The site on this target, a phage protein from Actinomycetes, posed a mixed chemical problem. Valines and aromatic rings on a helix and neighboring strands offered nonpolar surface, but lay among charged and polar side chains. A binder had to cover the former while giving the latter suitable partners.

Target sequence: MTEDQTKRSTPTRWRKMPVEIEAMHYPAEATVHDNAALHRWINDNGGRTEVVRVDGQYAIAIRTLEGDMIATPGDYVIRGVQGEFYPCKPDIFAATYEAVDS

Starting minibinder, 77 residues: MKSRRKREFEEELIEFAELFLYLLDRYAKSNGEDGLSPEMKEEFKRKVEEIIEEEDDEEEALEKMFDLYQEMKKRIR

Here is the predicted structure of the unmutated complex.
Amino acid sequence: MTEDQTKRSTPTRWRKMPVEIEAMHYPAEATVHDNAALHRWINDNGGRTEVVRVDGQYAIAIRTLEGDMIATPGDYVIRGVQGEFYPCKPDIFAATYEAVDS
Amino acid sequence: MKSRRKREFEEELIEFAELFLYLLDRYAKSNGEDGLSPEMKEEFKRKVEEIIEEEDDEEEALEKMFDLYQEMKKRIR
Repeated sequence: MTEDQTKRSTPTRWRKMPVEIEAMHYPAEATVHDNAALHRWINDNGGRTEVVRVDGQYAIAIRTLEGDMIATPGDYVIRGVQGEFYPCKPDIFAATYEAVDS
Repeated sequence: MKSRRKREFEEELIEFAELFLYLLDRYAKSNGEDGLSPEMKEEFKRKVEEIIEEEDDEEEALEKMFDLYQEMKKRIR
């Protein structure tokens, strides 16, 4: 290999600043009430959602600038530090976040 | 002469209909309107009542309400 091919830009290392977020769990066996609570929380706090159906199951489409992201039962919905809402798979949530004050 | 289970289905259907109405109102506002018009609100409520009275199968009633919700969203755009 030529030296030019071996001297490409390489990644640098960064540590994310610690932040706290709000989240609501979308239960795996969500009731109508559970769905309504999630939709109202998001829409009352600057987000926008729609009810959609995915593979015969009701789910939440969360509107973002890049398009819709789908929260399905079992996911968490996160309110990010900029006030944006997005879904997070439960295994990723468990690996990423801990309760701040019980 | 409806059973208690049928009345419980109707209560759940009504709660879901209330969610759809809330979301339609928010959708209209996000598209620059002053919420869902009184005429569209009344139409939605009337059609939901028809669905609840006419359907004995909760899943089919929900599907019809979901279809109504989608149809009304298209009319707002």

All structures and binding effects described here were computed, not measured. The binder's first helix lay mainly along the target's helix, and its third faced the strands. Each step edited the working design, the best binder so far, and was judged against it.

## Step 1: Position 66

Phe66→Trp replaced a third-helix ring that rested against target Val51, Val52, Arg53 and Tyr58. The variant was predicted to perform worse than the working design. Tryptophan reached the same residues, but binder Tyr69 lost Val51, suggesting that the larger ring disturbed the fit nearby.

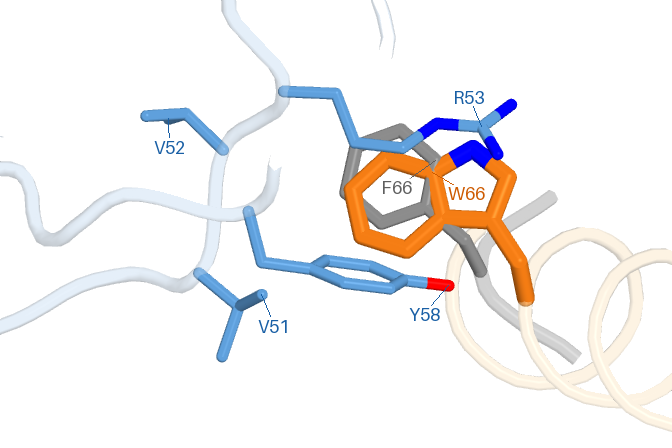
Phe66→Trp beside Val51, Val52, Arg53 and Tyr58, with the old side chain gray, the new one orange and target residues blue. Throughout, dashed lines are the polar contacts of just the one model drawn; the text follows the consensus of the predictions, so the two can differ.

## Step 2: Positions 15, 18 and 73

Before Glu15→Arg + Glu18→Asp + Lys73→Asp, Glu15 touched target Val32 and hydrogen-bonded to His33, Glu18 grazed Arg40, and Lys73 formed a salt bridge with Glu50. The predicted result was a loss. Arg15 kept only Val32, Asp18 had no steady partner, and Asp73 put negative charge beside Glu50. That repulsion plausibly contributed, though it was not tested alone.

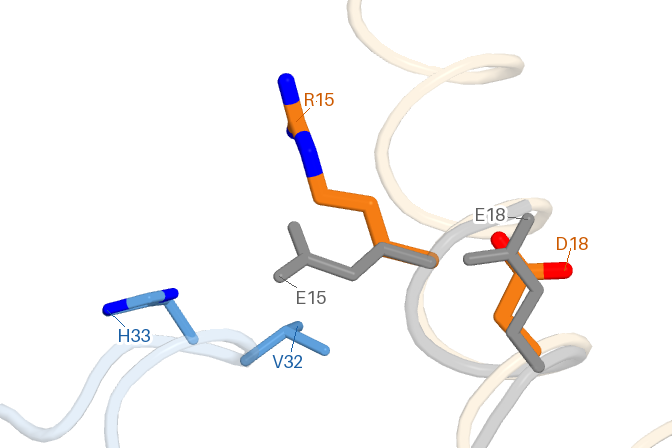
Glu15→Arg + Glu18→Asp, with target Val32 and His33.

## Step 3: Positions 19, 23 and 77

Leu19→Tyr + Leu23→Lys + Arg77→Tyr changed two first-helix leucines and a loop residue with no steady contact. Leu19 had touched target Asn35, Ala36 and His39, and Leu23 had touched His39. Predicted binding was greatly diminished. The binder could not be placed reliably, so any explanation is tentative, but added bulk and charge may have spoiled a snug nonpolar patch.

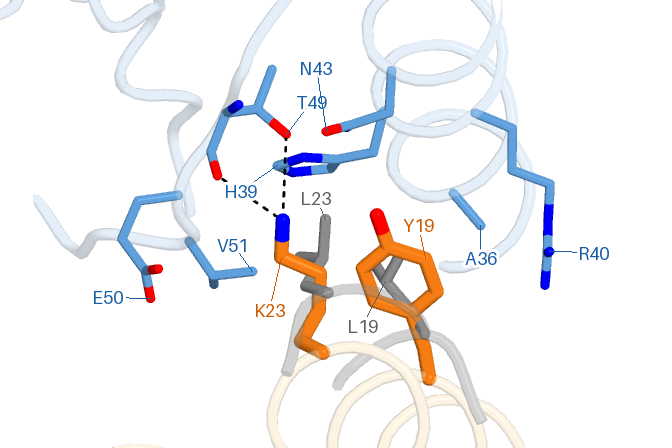
Leu19→Tyr + Leu23→Lys, with target residues including Ala36, His39 and Val51.

## Step 4: Positions 19, 62 and 73

Leu19→Val + Leu62→His + Lys73→Tyr altered the leucine on the target's helix, a leucine brushing target Tyr58, and the lysine paired with Glu50. The modelled hold became much weaker. His62 hydrogen-bonded to Tyr58 and Tyr73 to Glu50, but the Glu50 salt bridge was gone and Val19 missed Asn35. The new hydrogen bonds apparently did not make up for the other changes.

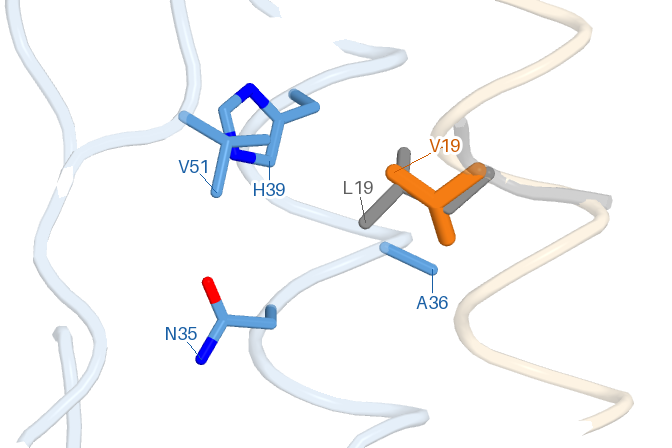
Leu19→Val beside target Asn35, Ala36, His39 and Val51.

## Step 5: Positions 12, 22 and 63

Before Glu12→Gly + Tyr22→Met + Glu63→Asp, Glu12 grazed target Val32, Tyr22 lay against Arg40 and Asn43 and hydrogen-bonded to Asp44, and Glu63 paired with Arg53. The combination was predicted to reduce affinity. Met22 lost the Asp44 bond, while Asp63 kept the salt bridge and bonded to Tyr58. Binder Leu23 and Tyr69 also lost contacts. Glycine may have loosened the first helix, but no edit could be singled out.

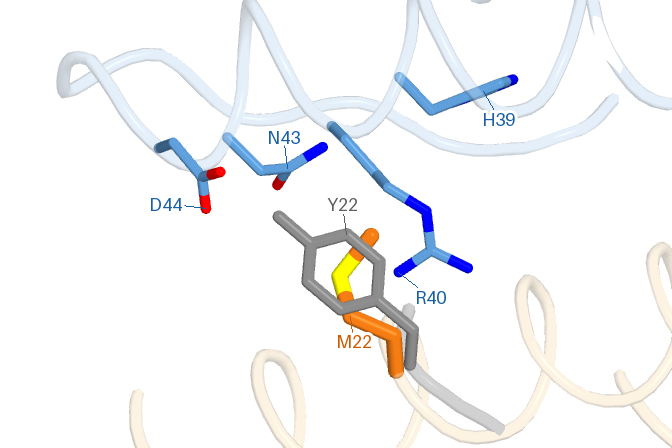
Tyr22→Met beside target His39, Arg40, Asn43 and Asp44.

## Step 6: Position 26

Arg26→Asn shortened a first-helix residue that touched target Asn43 and hydrogen-bonded to its backbone. The variant was predicted to outperform the working design, and the edit was carried forward. Asn26 hydrogen-bonded to Asn43 and settled against Arg48. A compact, neutral amide probably suited this spot better than a long positive side chain near a target arginine.

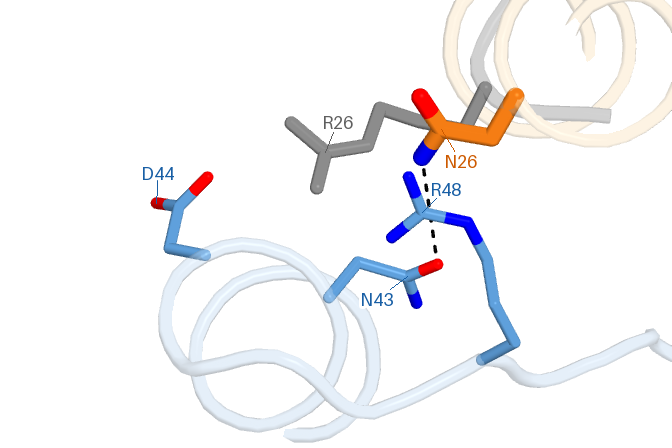
Arg26→Asn beside target Asn43, Asp44 and Arg48.

## Step 7: Positions 27, 62 and 69

Tyr27→Met + Leu62→Val + Tyr69→His changed residues that grazed target Glu50 and Tyr58, respectively, and a tyrosine that touched Val51 and bonded to its backbone. The prediction was a loss. Met27 still grazed Glu50, Val62 met Tyr58, and His69 left Val51. Binder Arg77 also approached the like-charged target Arg63. Which change mattered remained unclear.

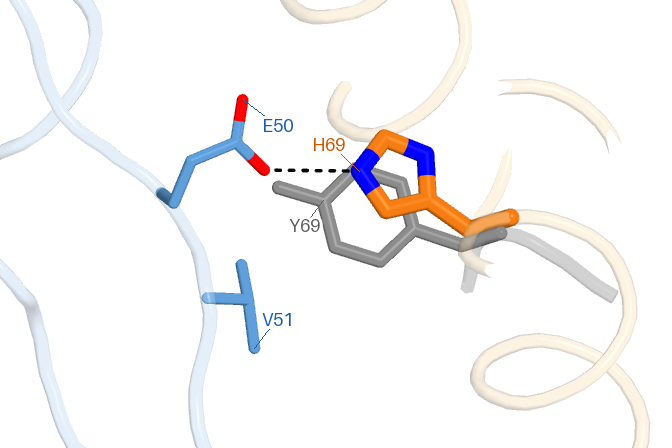
Tyr69→His beside target Glu50 and Val51.

## Step 8: Position 8

Glu8→Tyr replaced a first-helix residue with no steady target contact. Predicted binding was essentially unchanged, and the edit was not kept. The tyrosine found no partner either, presumably lying too far from the target.

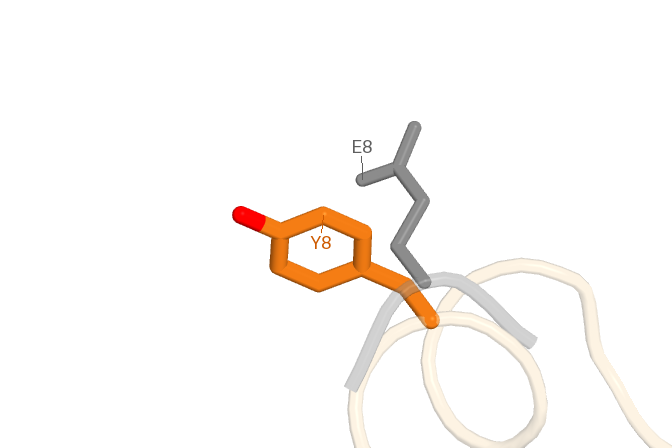
Glu8→Tyr, with no target residue close enough to draw.

## Step 9: Positions 15, 63 and 73

Before Glu15→Asp + Glu63→Gln + Lys73→Phe, Glu15 met target Val32 and His33, Glu63 now only brushed Arg53 and Tyr58, and Lys73 paired with Glu50. The computed hold was far weaker. Asp15 lost His33, Gln63 grazed Arg53, and Phe73 touched Glu50, which paired with binder Arg77 instead. Removing two charges that complemented the target's strands may have been costly.

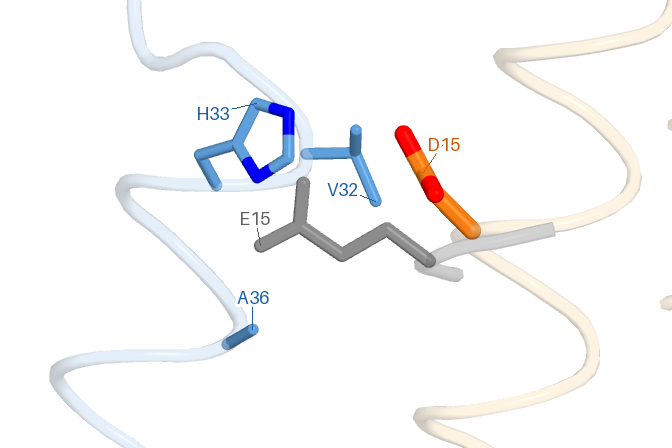
Glu15→Asp beside target Val32, His33 and Ala36.

## Step 10: Position 58

Glu58→Asp shortened a third-helix residue that had no steady partner on the target. The edit was predicted to be affinity-neutral and was not adopted. Aspartate preserved the charge and likewise stayed clear of the target, which probably explains the tolerance.

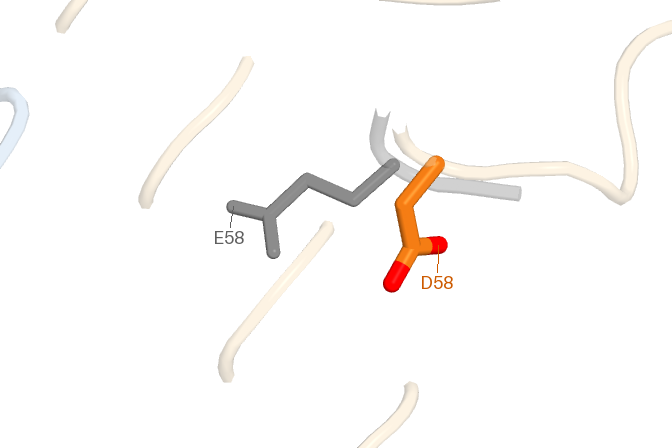
Glu58→Asp, with no target residue near enough to show.

## Step 11: Positions 15, 63 and 66

Glu15→Met + Glu63→Asp + Phe66→Gln altered the partner of target His33, the acid near Arg53, and the ring spanning Val51 to Tyr58. The variant was predicted to perform far worse. Met15 touched Val32 and His33 without a hydrogen bond, Asp63 paired with Arg53, and Gln66 only bonded to the Val51 backbone. Losing the ring's nonpolar coverage was a likely contributor.

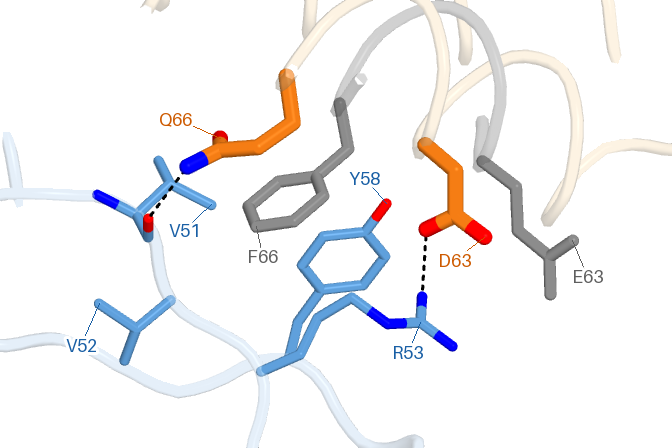
Phe66→Gln + Glu63→Asp beside target Val51, Val52, Arg53 and Tyr58.

## Step 12: Positions 12, 18 and 66

Before Glu12→Asp + Glu18→Gln + Phe66→Leu, Glu12 touched target Val32, Glu18 grazed Arg40, and Phe66 covered the strands. The modelled outcome was a loss. Asp12 and Gln18 kept their predecessors' contacts, whereas Leu66 retained Val51 and Arg53 but missed Val52 and Tyr58. This hinted that nonpolar character could not substitute for the ring's breadth.

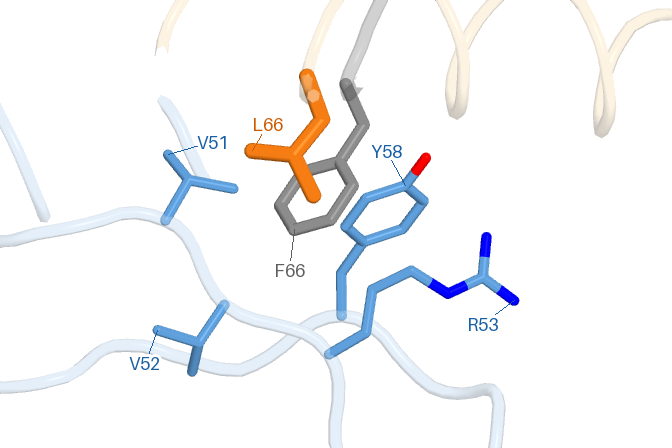
Phe66→Leu beside target Val51, Val52, Arg53 and Tyr58.

## Step 13: Position 22

Tyr22→Leu removed the ring that touched target Arg40 and Asn43 and hydrogen-bonded to Asp44. Predicted binding stayed about level, so tyrosine remained. Leu22 kept only Arg40. The Asp44 bond therefore seemed dispensable, perhaps because water could satisfy the same groups.

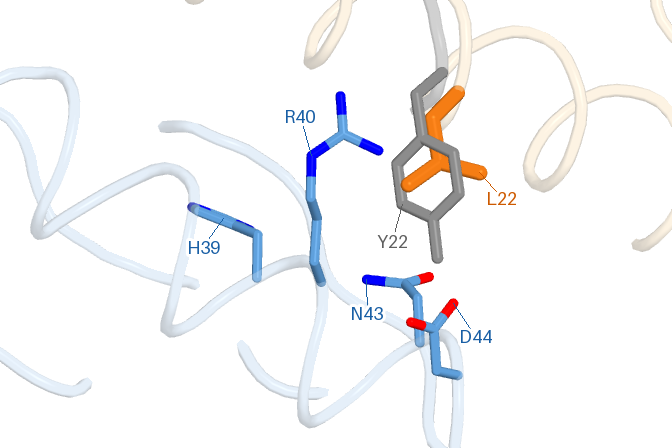
Tyr22→Leu beside target His39, Arg40, Asn43 and Asp44.

## Step 14: Position 15

Glu15→Arg reversed the charge of the residue touching target Val32 and hydrogen-bonding to His33. The modelled hold was about the same, and the edit was not kept. Arg15 retained Val32 but lost His33. That bond apparently counted for little, which shifted suspicion in step 2 toward the other edits.

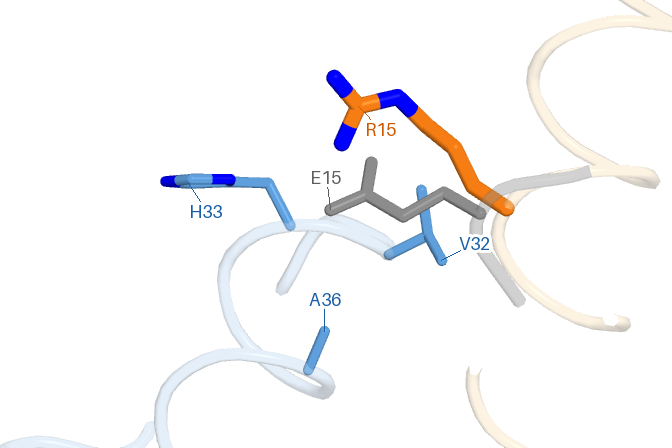
Glu15→Arg beside target Val32, His33 and Ala36.

## Step 15: Position 26

Asn26→Tyr enlarged the residue that bonded to target Asn43 and rested against Arg48. The edit was predicted to reduce affinity sharply. Tyr26 touched both and bonded to the Gly47 backbone, but at a distance binder Glu15 lost His33 and Tyr69 lost its Val51 backbone bond. The bulky ring may have shifted the whole binder.

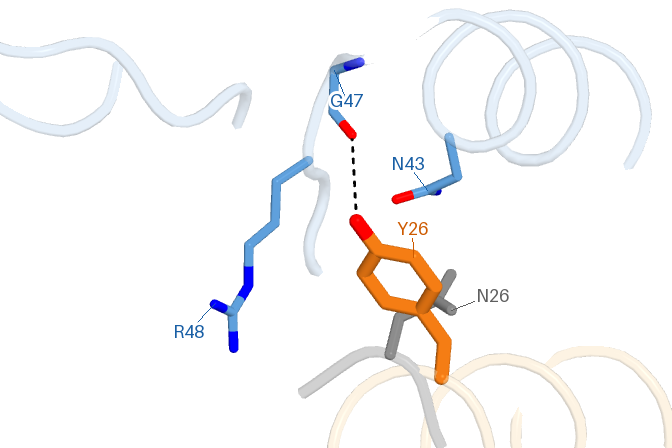
Asn26→Tyr beside target Asn43, Gly47 and Arg48.

## Step 16: Positions 15, 23 and 66

Glu15→Gln + Leu23→Met + Phe66→Leu changed the residues meeting target Val32 and His33, His39, and the strand patch, respectively. The variant was predicted to fare far worse. Gln15 lost His33, and Met23 reached beyond His39 to Glu50 and Val51, while Leu66 kept only Arg53. Methionine's extra reach apparently could not offset the reduced coverage, and may itself have disturbed the fit.

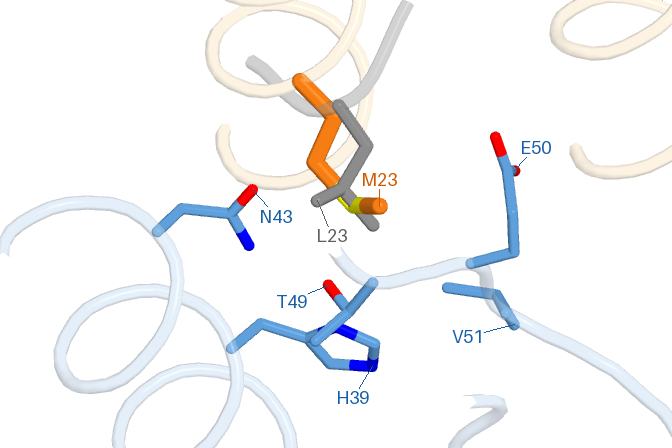
Leu23→Met beside target His39, Asn43, Thr49, Glu50 and Val51.

## Step 17: Position 69

Tyr69→Gly deleted the side chain that touched target Val51 and bonded to its backbone. The prediction showed no real change, and tyrosine was retained. Gly69 made no steady contact, while binder Lys73 lay more closely against Glu50. The tyrosine thus seemed nonessential, so its lost contacts were a weak explanation for earlier losses, including step 1.

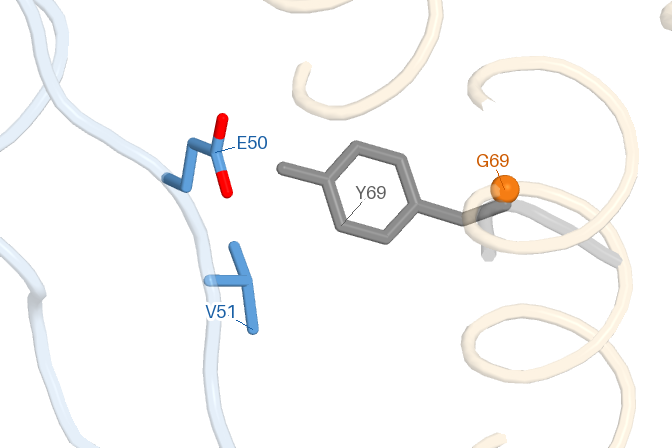
Tyr69→Gly beside target Glu50 and Val51.

## Step 18: Positions 15, 30 and 66

Before Glu15→Met + Ser30→Pro + Phe66→Ala, Glu15 bonded to target His33, Ser30 bonded to Arg48, and Phe66 covered the strands. Computed binding was greatly diminished. Both hydrogen bonds disappeared, and Ala66 had no steady contact. The uncovered patch and proline's tendency to distort helices were both plausible causes.

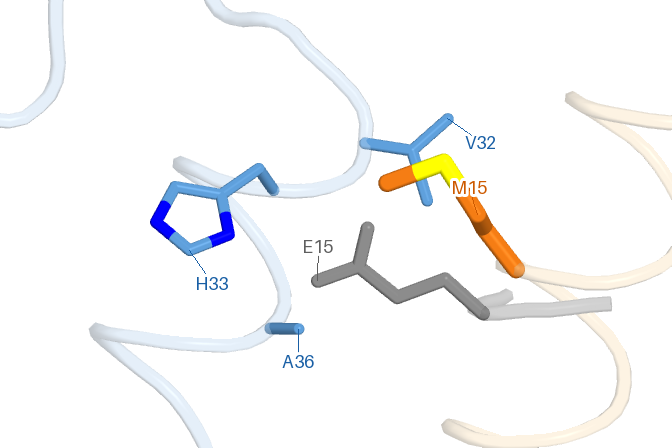
Glu15→Met beside target Val32, His33 and Ala36.

## Step 19: Positions 8, 62 and 63

Glu8→Tyr + Leu62→Met + Glu63→Asp changed a residue away from the interface, a leucine brushing target Tyr58, and an acid brushing Arg53 and Tyr58. The modelled hold was stronger, and all three edits were kept. Met62 lay against Tyr58, the backbone at both 62 and 63 hydrogen-bonded to it, and Asp63 added a side-chain bond to Tyr58 and a salt bridge with Arg53. Tyr8 still touched nothing and had been neutral alone, so the gain probably came from 62 and 63, whose shares were not separated.

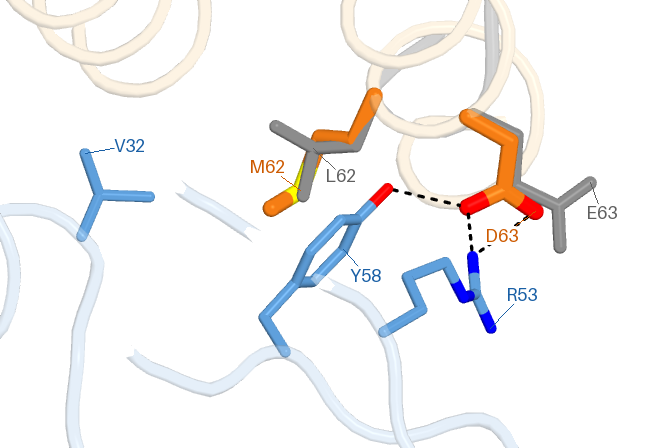
Glu63→Asp + Leu62→Met beside target Val32, Arg53 and Tyr58.

## What the target wants

The best design carried Glu8→Tyr + Arg26→Asn + Leu62→Met + Glu63→Asp. It was predicted to bind better than the start, with a confidently modelled interface.

Final sequence: MKSRRKRYFEEELIEFAELFLYLLDNYAKSNGEDGLSPEMKEEFKRKVEEIIEEEDDEEEAMDKMFDLYQEMKKRIR

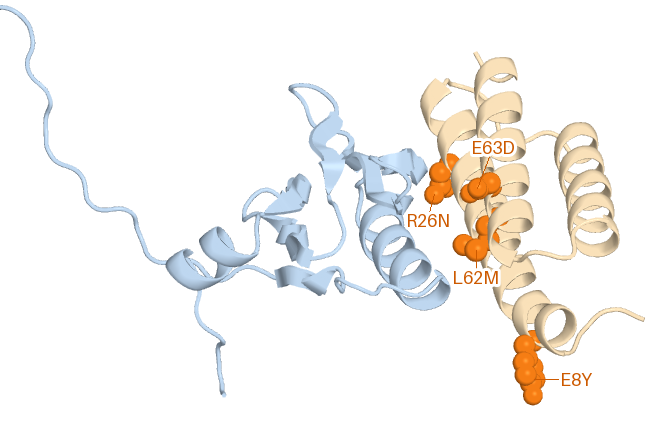
The final complex, with the target pale blue, the binder pale orange and side chains differing from the start as orange spheres.

The predictions favored phenylalanine at binder position 66, across target Val51, Val52, Arg53 and Tyr58, and a compact, neutral hydrogen-bonding residue at 26, between target Asn43 and Arg48. They also favored Met62 with Asp63 to engage target Tyr58 and Arg53, although Asp63 did not rescue two other combinations.

On evidence from combined edits only, they favored keeping binder Leu19 and Leu23 against the target's helix and a positive Lys73 opposite target Glu50. Binder Phe16 and Phe20 supplied further nonpolar contact but were never varied. Positions 8, 15, 22, 58 and 69 each tolerated a single edit, showing that a visible hydrogen bond need not add predicted affinity.

The predictions argued against bulk at 26 and against enlarging Phe66. Less directly, they argued against shrinking that ring, crowding or charging the leucine patch, or placing an acid beside target Glu50.